# A nanobody against a Micrococcaceae glutaredoxin family protein

The surface this nanobody covers centres on a stretch of strand and the loop after it, where aromatic side chains sit among charged ones. A pair of glutamates borders it on one side, and helical arginines on the other. The target is a glutaredoxin family protein from Micrococcaceae, possibly a single domain of it. Every structure and outcome here is a prediction, and none draws on a binding measurement.

Target sequence: MSDHVHVEVLTKPGCHLCAEALATTEAACAEFGLSYTETNIENDAALLTQFAEEIPVLRINGTVRDFWKFDPARLRRLLAEATGPSAGR

Starting nanobody: QVQLVESGGGSVQAGGSLRLSCAASGKTDSIEIYGWFRQAPGKEREGVAALHADNGYTYYADSVKGRFTVSLDNAKNTVYLQMNSLKPEDTALYYCAALTDDGETATSGDDNFYWGQGTQVTVSA

Predicted starting complex, target first:
Amino acid sequence: MSDHVHVEVLTKPGCHLCAEALATTEAACAEFGLSYTETNIENDAALLTQFAEEIPVLRINGTVRDFWKFDPARLRRLLAEATGPSAGR
Amino acid sequence: QVQLVESGGGSVQAGGSLRLSCAASGKTDSIEIYGWFRQAPGKEREGVAALHADNGYTYYADSVKGRFTVSLDNAKNTVYLQMNSLKPEDTALYYCAALTDDGETATSGDDNFYWGQGTQVTVSA
Repeated sequence: MSDHVHVEVLTKPGCHLCAEALATTEAACAEFGLSYTETNIENDAALLTQFAEEIPVLRINGTVRDFWKFDPARLRRLLAEATGPSAGR
Repeated sequence: QVQLVESGGGSVQAGGSLRLSCAASGKTDSIEIYGWFRQAPGKEREGVAALHADNGYTYYADSVKGRFTVSLDNAKNTVYLQMNSLKPEDTALYYCAALTDDGETATSGDDNFYWGQGTQVTVSA
């Protein structure tokens, strides 16, 4: 599949919005034949310092693109841009 | 790049209302999400509300849902936070934030996050 598109959701234990964010991400990624990574920030002091109050966080190729409640339509648009004919332009 | 300037903070009695403003300037057409955060003394900063600039999709923290409303005036590039039924627990420094799509360099997770300097809200019993 598209190994150059990395979709990542940053989460932590006890996060009440994380299940919805993961479900939204899973559905969108499946539409594009992509996988995603869930990264639990609990064990990474730098990520905890940077993101603890913004969890859940959506990153695409290392760039934060959404947080808290992910917009499914926007996520699909972002994935289309990342995987489409003009990717990397 | 984007600059954010908050205004509208102040002191009010419990049950009162305040409206915060956040005027954006610079590359404002790159802003995808506006956010309001707050930090009370001795507590971690927490998210309050967010609004997606393109379609008005909104989020509210449970602690403010039903009392606070975020809105955007696109012509003025200004996001507002209407705060009603204020409680002493709402006392905090309130920050405006913007997430942009101008991240040509994706070197860190918040190089496309911009923050205002904050405006103080104090709610007395």

Numbering runs sequentially along each chain and follows no antibody scheme. Substitutions are always in the binder, and each round is made on the current lead and compared with it.

## The charges around target D66 and D71

Round 1 combines I33K in CDR1 with D54E in CDR2, and is far superior to the starting design by the score. Binder I33 only rests against target D66 and F67. The lysine keeps the F67 contact, forms a salt bridge with D66 and hydrogen-bonds to the backbone of F67 and K69. Binder E54 retains the aspartate's salt bridge to target R77 without its close approach to the like-charged D71. In the framework, binder E44 and R45 gain salt bridges to target K12 and E53, respectively. Better charge matching is a likely explanation, though neither substitution can take sole credit. Both enter the current lead.

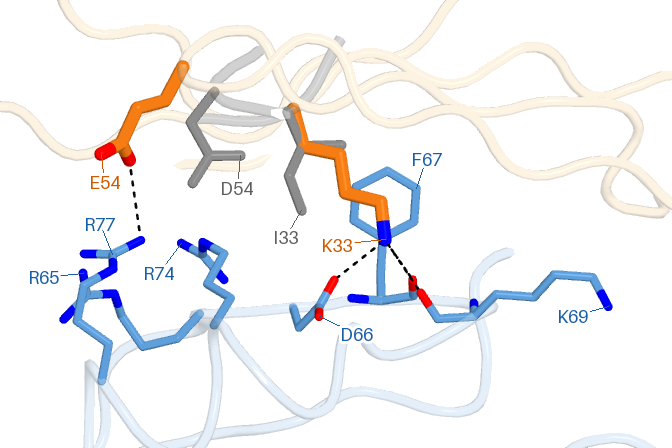
I33K and D54E, with old side chains in gray, new ones in orange, and target residues including D66, F67, K69 and R77 in blue. In every panel, a dashed line is a polar contact in that particular model; the discussion ignores those that don't recur across predictions.

## CDR3 and the target strand

Round 2 makes L99G and S108T, both in CDR3. The result is far inferior, and no reliable pose emerges. In the current lead, binder L99 lies along target V64, R65, D66 and F67, whereas S108 only grazes Q50. Removing the leucine side chain is the likelier cause, but it is not tested alone.

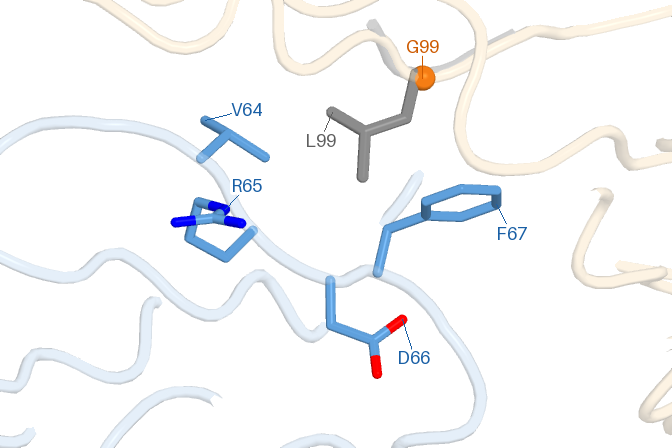
L99G laid onto the earlier design's pose, beside target V64, R65, D66 and F67.

In round 3, the CDR3 pair D101E and F113L scores as far inferior. Binder D101 has a salt bridge to target R65, while the glutamate holds no steady contact. Binder F113 sits against target E54 and F67, but the leucine meets W68 in a different pose. Even conservative changes in length and shape seem able to unsettle this loop.

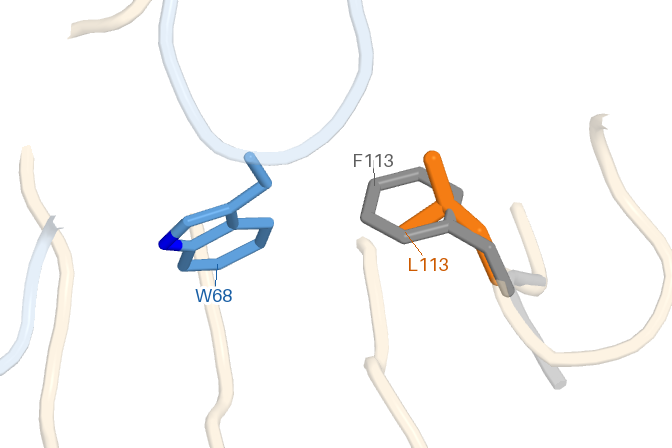
F113L near target W68, with the old binder laid onto the new pose.

Round 4 brings S108G and D111N to CDR3 and is superior by the score. The serine's faint contact with target Q50 disappears, and binder position 111 has no steady contact before or after. The contacts do not explain the gain; added loop flexibility or one less negative charge may contribute. Both substitutions are carried forward.

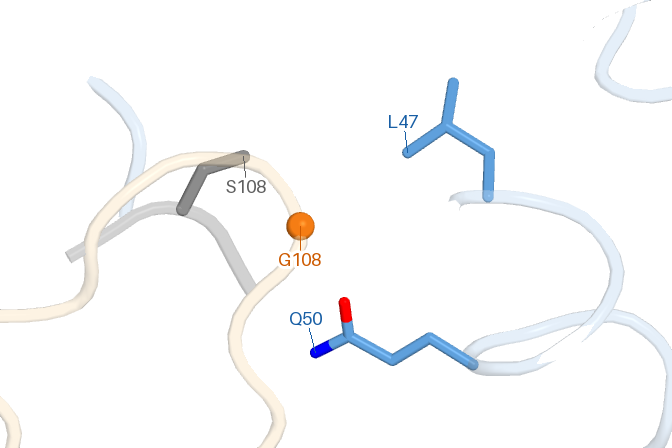
S108G near target L47 and Q50, with the old binder laid onto the new pose.

Round 5, with Y59M in CDR2 and L99G in CDR3, is far inferior. Binder Y59 lies against target K69 and D71 and hydrogen-bonds to D71, which methionine's side chain cannot replicate. The pose changes, placing M59 against target F51, V57 and F67 and leaving G99 without a steady partner. Two well-connected side chains go at once, so either loss could be responsible.

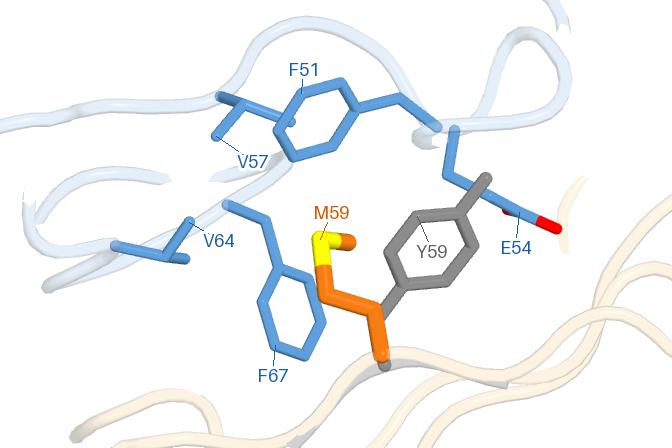
Y59M among target F51, V57 and F67, with the old binder laid onto the new pose.

## The rim of the interface

Round 6 pairs G35D in CDR1 with the CDR2 reversion E54D, and the score rates it inferior. Binder D35 presses on target F67, which the glycine only brushes. Binder D54 bridges to target R74 as well as R77, but binder Y59 loses its hold on target D71, including the hydrogen bond. A carboxylate against an aromatic ring may be costly to shield from water, and the extra salt bridge does not rescue the pair.

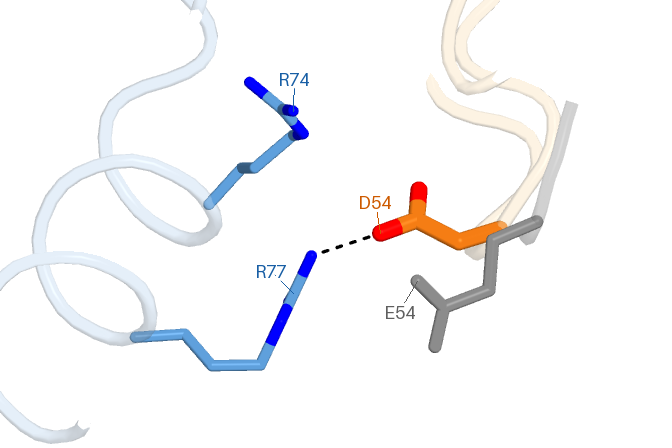
Binder E54D beside target R74 and R77.

Y34R in CDR1 and T100V in CDR3 make round 7 far inferior. The original residues lightly touch target F67 and V64, respectively, and neither replacement keeps a steady contact. Binder A61 also leaves target W68. These small changes hardly account for so large a drop, so the original residues may help shape the binder's loops.

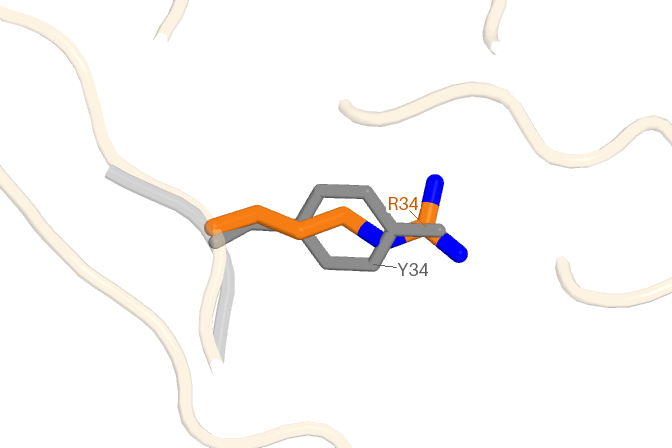
Y34R, with no target residue close enough to be drawn.

Round 8 tests T105Y alone, in CDR3, and is far inferior by the score. The threonine has no steady target contact, and the tyrosine only skims R89, the target's last residue. The ring finds no real packing partner, though the contacts leave the size of the loss unexplained.

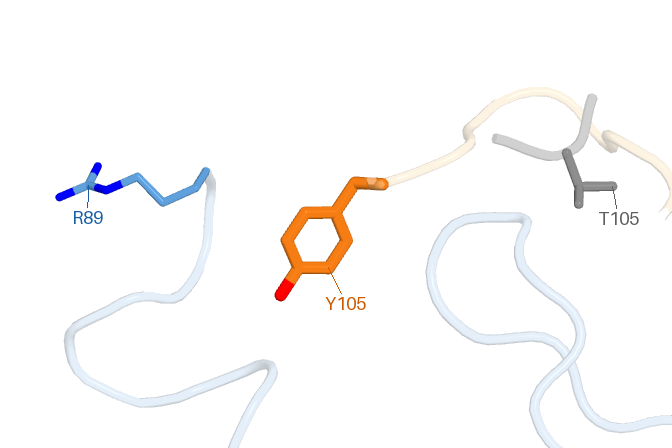
T105Y near target R89, with the old binder laid onto the new pose.

Round 9 shortens a CDR1 side chain with E32D, which proves far inferior. Binder E32 forms salt bridges with both target R65 and R74, while aspartate keeps only R74. The charge is unchanged, so glutamate's extra methylene appears to provide the reach needed to engage both arginines.

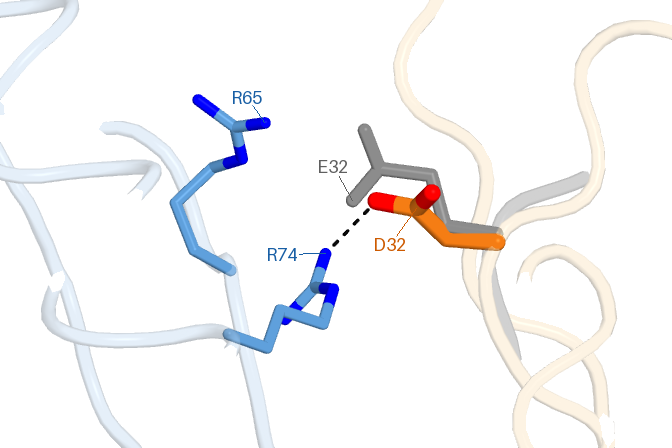
E32D beside target R65 and R74.

## The patch at target E54 and F67

For round 10, CDR3 takes L99A and F113I, and the design is far inferior, with no dependable pose. Alanine has little with which to cover target V64 through F67, and isoleucine lacks the flat ring that lies against target E54 and F67. Both replacements are hydrophobic, which suggests that size and shape also matter here.

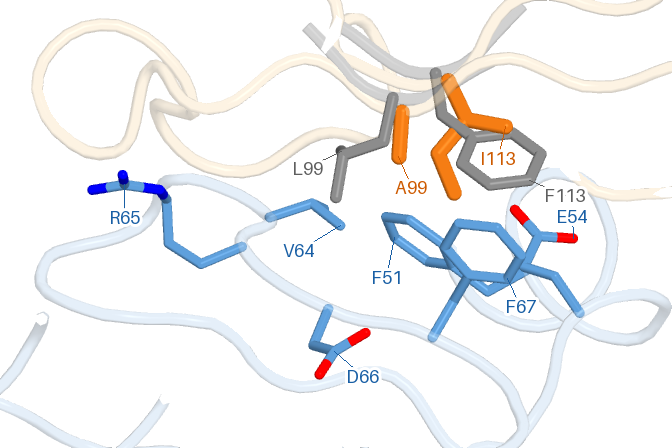
L99A and F113I laid onto the earlier design's pose, near target E54 and V64 through F67.

Round 11 places two positive charges in CDR3, G103R and F113K. By the score it is far inferior. Binder position 103 has no steady contact as either residue. Binder K113 still touches target E54 and F67 and adds a salt bridge to that glutamate, while binder L99 loses target D66. The new ion pair may be a poor trade for aromatic packing, although G103R could also disturb the loop.

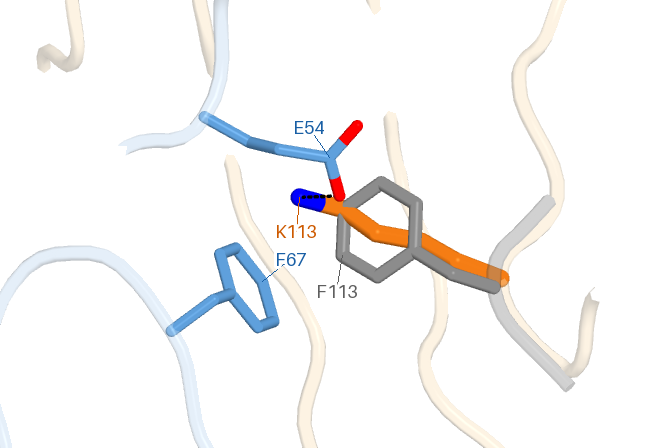
F113K against target E54 and F67.

Round 12 makes F113D by itself and is far inferior. The aspartate loses target F67 and puts a negative charge next to target E54. Binder N111 gains a hydrogen bond to target Q50, and binder H52 loses contact with target D71. Repulsion probably adds to the damage, but the feature shared with the leucine, isoleucine and lysine variants is the missing ring.

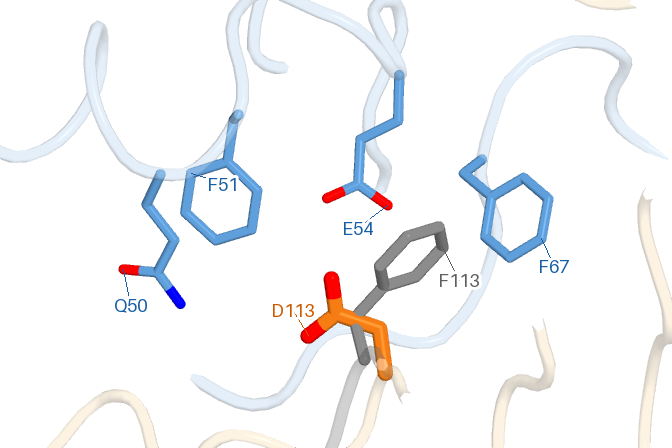
F113D with target Q50, F51, E54 and F67.

## CDR2 and the target loop

Round 13 introduces H52Y in CDR2 and is superior by the score. Binder H52 rests against target D71 and R74. Tyrosine preserves both contacts, extends to D66, and hydrogen-bonds to D66 and to the backbone of K69 and D71. Its longer, hydroxyl-tipped ring appears to suit a site that offers both packing surface and polar partners. H52Y joins the current lead.

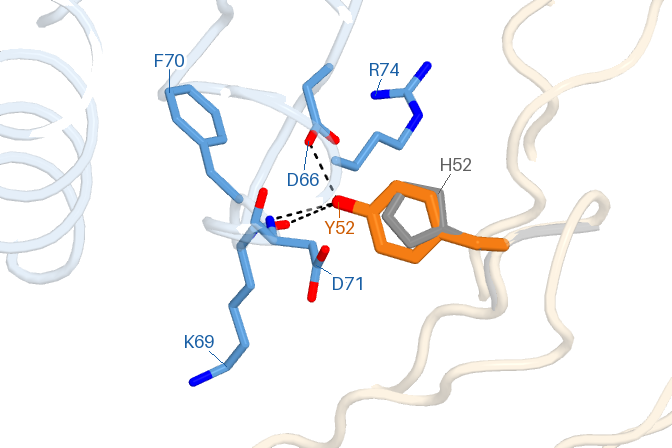
H52Y among target D66, K69, F70, D71 and R74.

Round 14 combines K33V in CDR1 with Y59F in CDR2, for a far inferior result. Valine still touches target F67 but gives up the lysine's D66 salt bridge and backbone hydrogen bonds. Phenylalanine stays against target K69 and D71 without the tyrosine's hydrogen bond. Since packing survives at both positions, the lost polar links are the probable cause, in unknown shares.

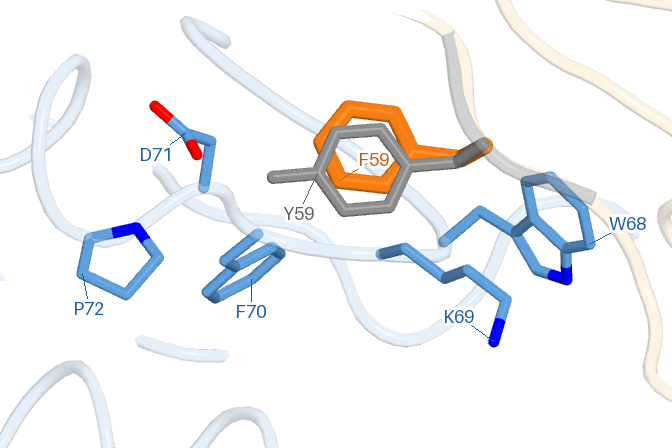
Y59F beside the target stretch from W68 to P72.

In round 15, the single CDR2 substitution A50W is far inferior. Binder A50 sits against target W68, and tryptophan adds contact with K69. However, binder Y59 loses its packing and hydrogen bond with target D71, and binder F37 loses target E54. The bulky ring seems to crowd its neighbours out of useful positions.

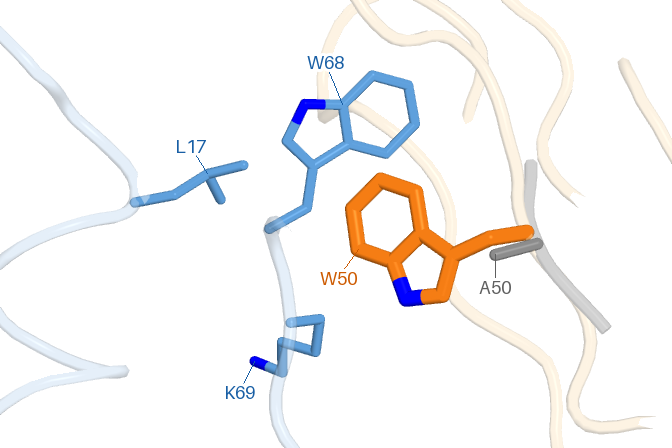
A50W near target L17, W68 and K69.

Round 16 puts Y52K in CDR2 together with F113L in CDR3, and the score marks it far inferior. The pose changes: binder K52 forms a salt bridge with target E53 in place of the tyrosine's network around D66 and D71, and L113 lies on target W68 and K69, away from E54 and F67. Losing either ring could plausibly dislodge the binder.

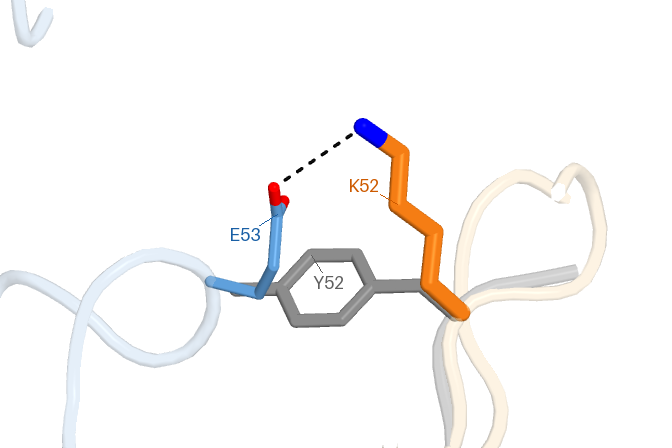
Y52K near target E53, with the old binder laid onto the new pose.

## What the target asks of a binder

The best design is the round 13 lead, carrying I33K, H52Y, D54E, S108G and D111N. It is far superior to the start by the score, and its interface is predicted with confidence.

Final nanobody: QVQLVESGGGSVQAGGSLRLSCAASGKTDSIEKYGWFRQAPGKEREGVAALYAENGYTYYADSVKGRFTVSLDNAKNTVYLQMNSLKPEDTALYYCAALTDDGETATGGDNNFYWGQGTQVTVSA

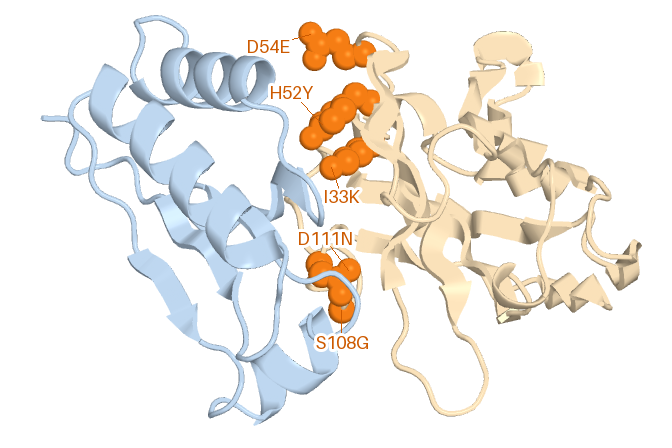
The final complex, with the target in pale blue, the binder in pale orange and the side chains that differ from the start as orange spheres.

The predictions favor a hydrophobic centre, with binder L99 along target V64 through F67 and F113 against target E54 and F67. Every variant replacing either fares far worse, although only F113D is tested alone. A small residue at binder position 50 suits the space beside target W68.

Around that centre, they favor polar side chains with enough reach. Binder E32 spans target R65 and R74, K33 engages D66 and the nearby backbone, Y52 links D66 to the loop, and Y59 hydrogen-bonds to D71. Binder E54 pairs with target R77, and framework E44 with target K12. The evidence is most direct for E32 and Y52, each isolated by a single substitution.

The predictions argue against shortening binder E32, adding bulk at 50 or 105, placing an acid at 113, or removing the polar groups at 33 and 59 together. A new salt bridge is no guarantee of improvement when existing packing or hydrogen bonds are lost along the way.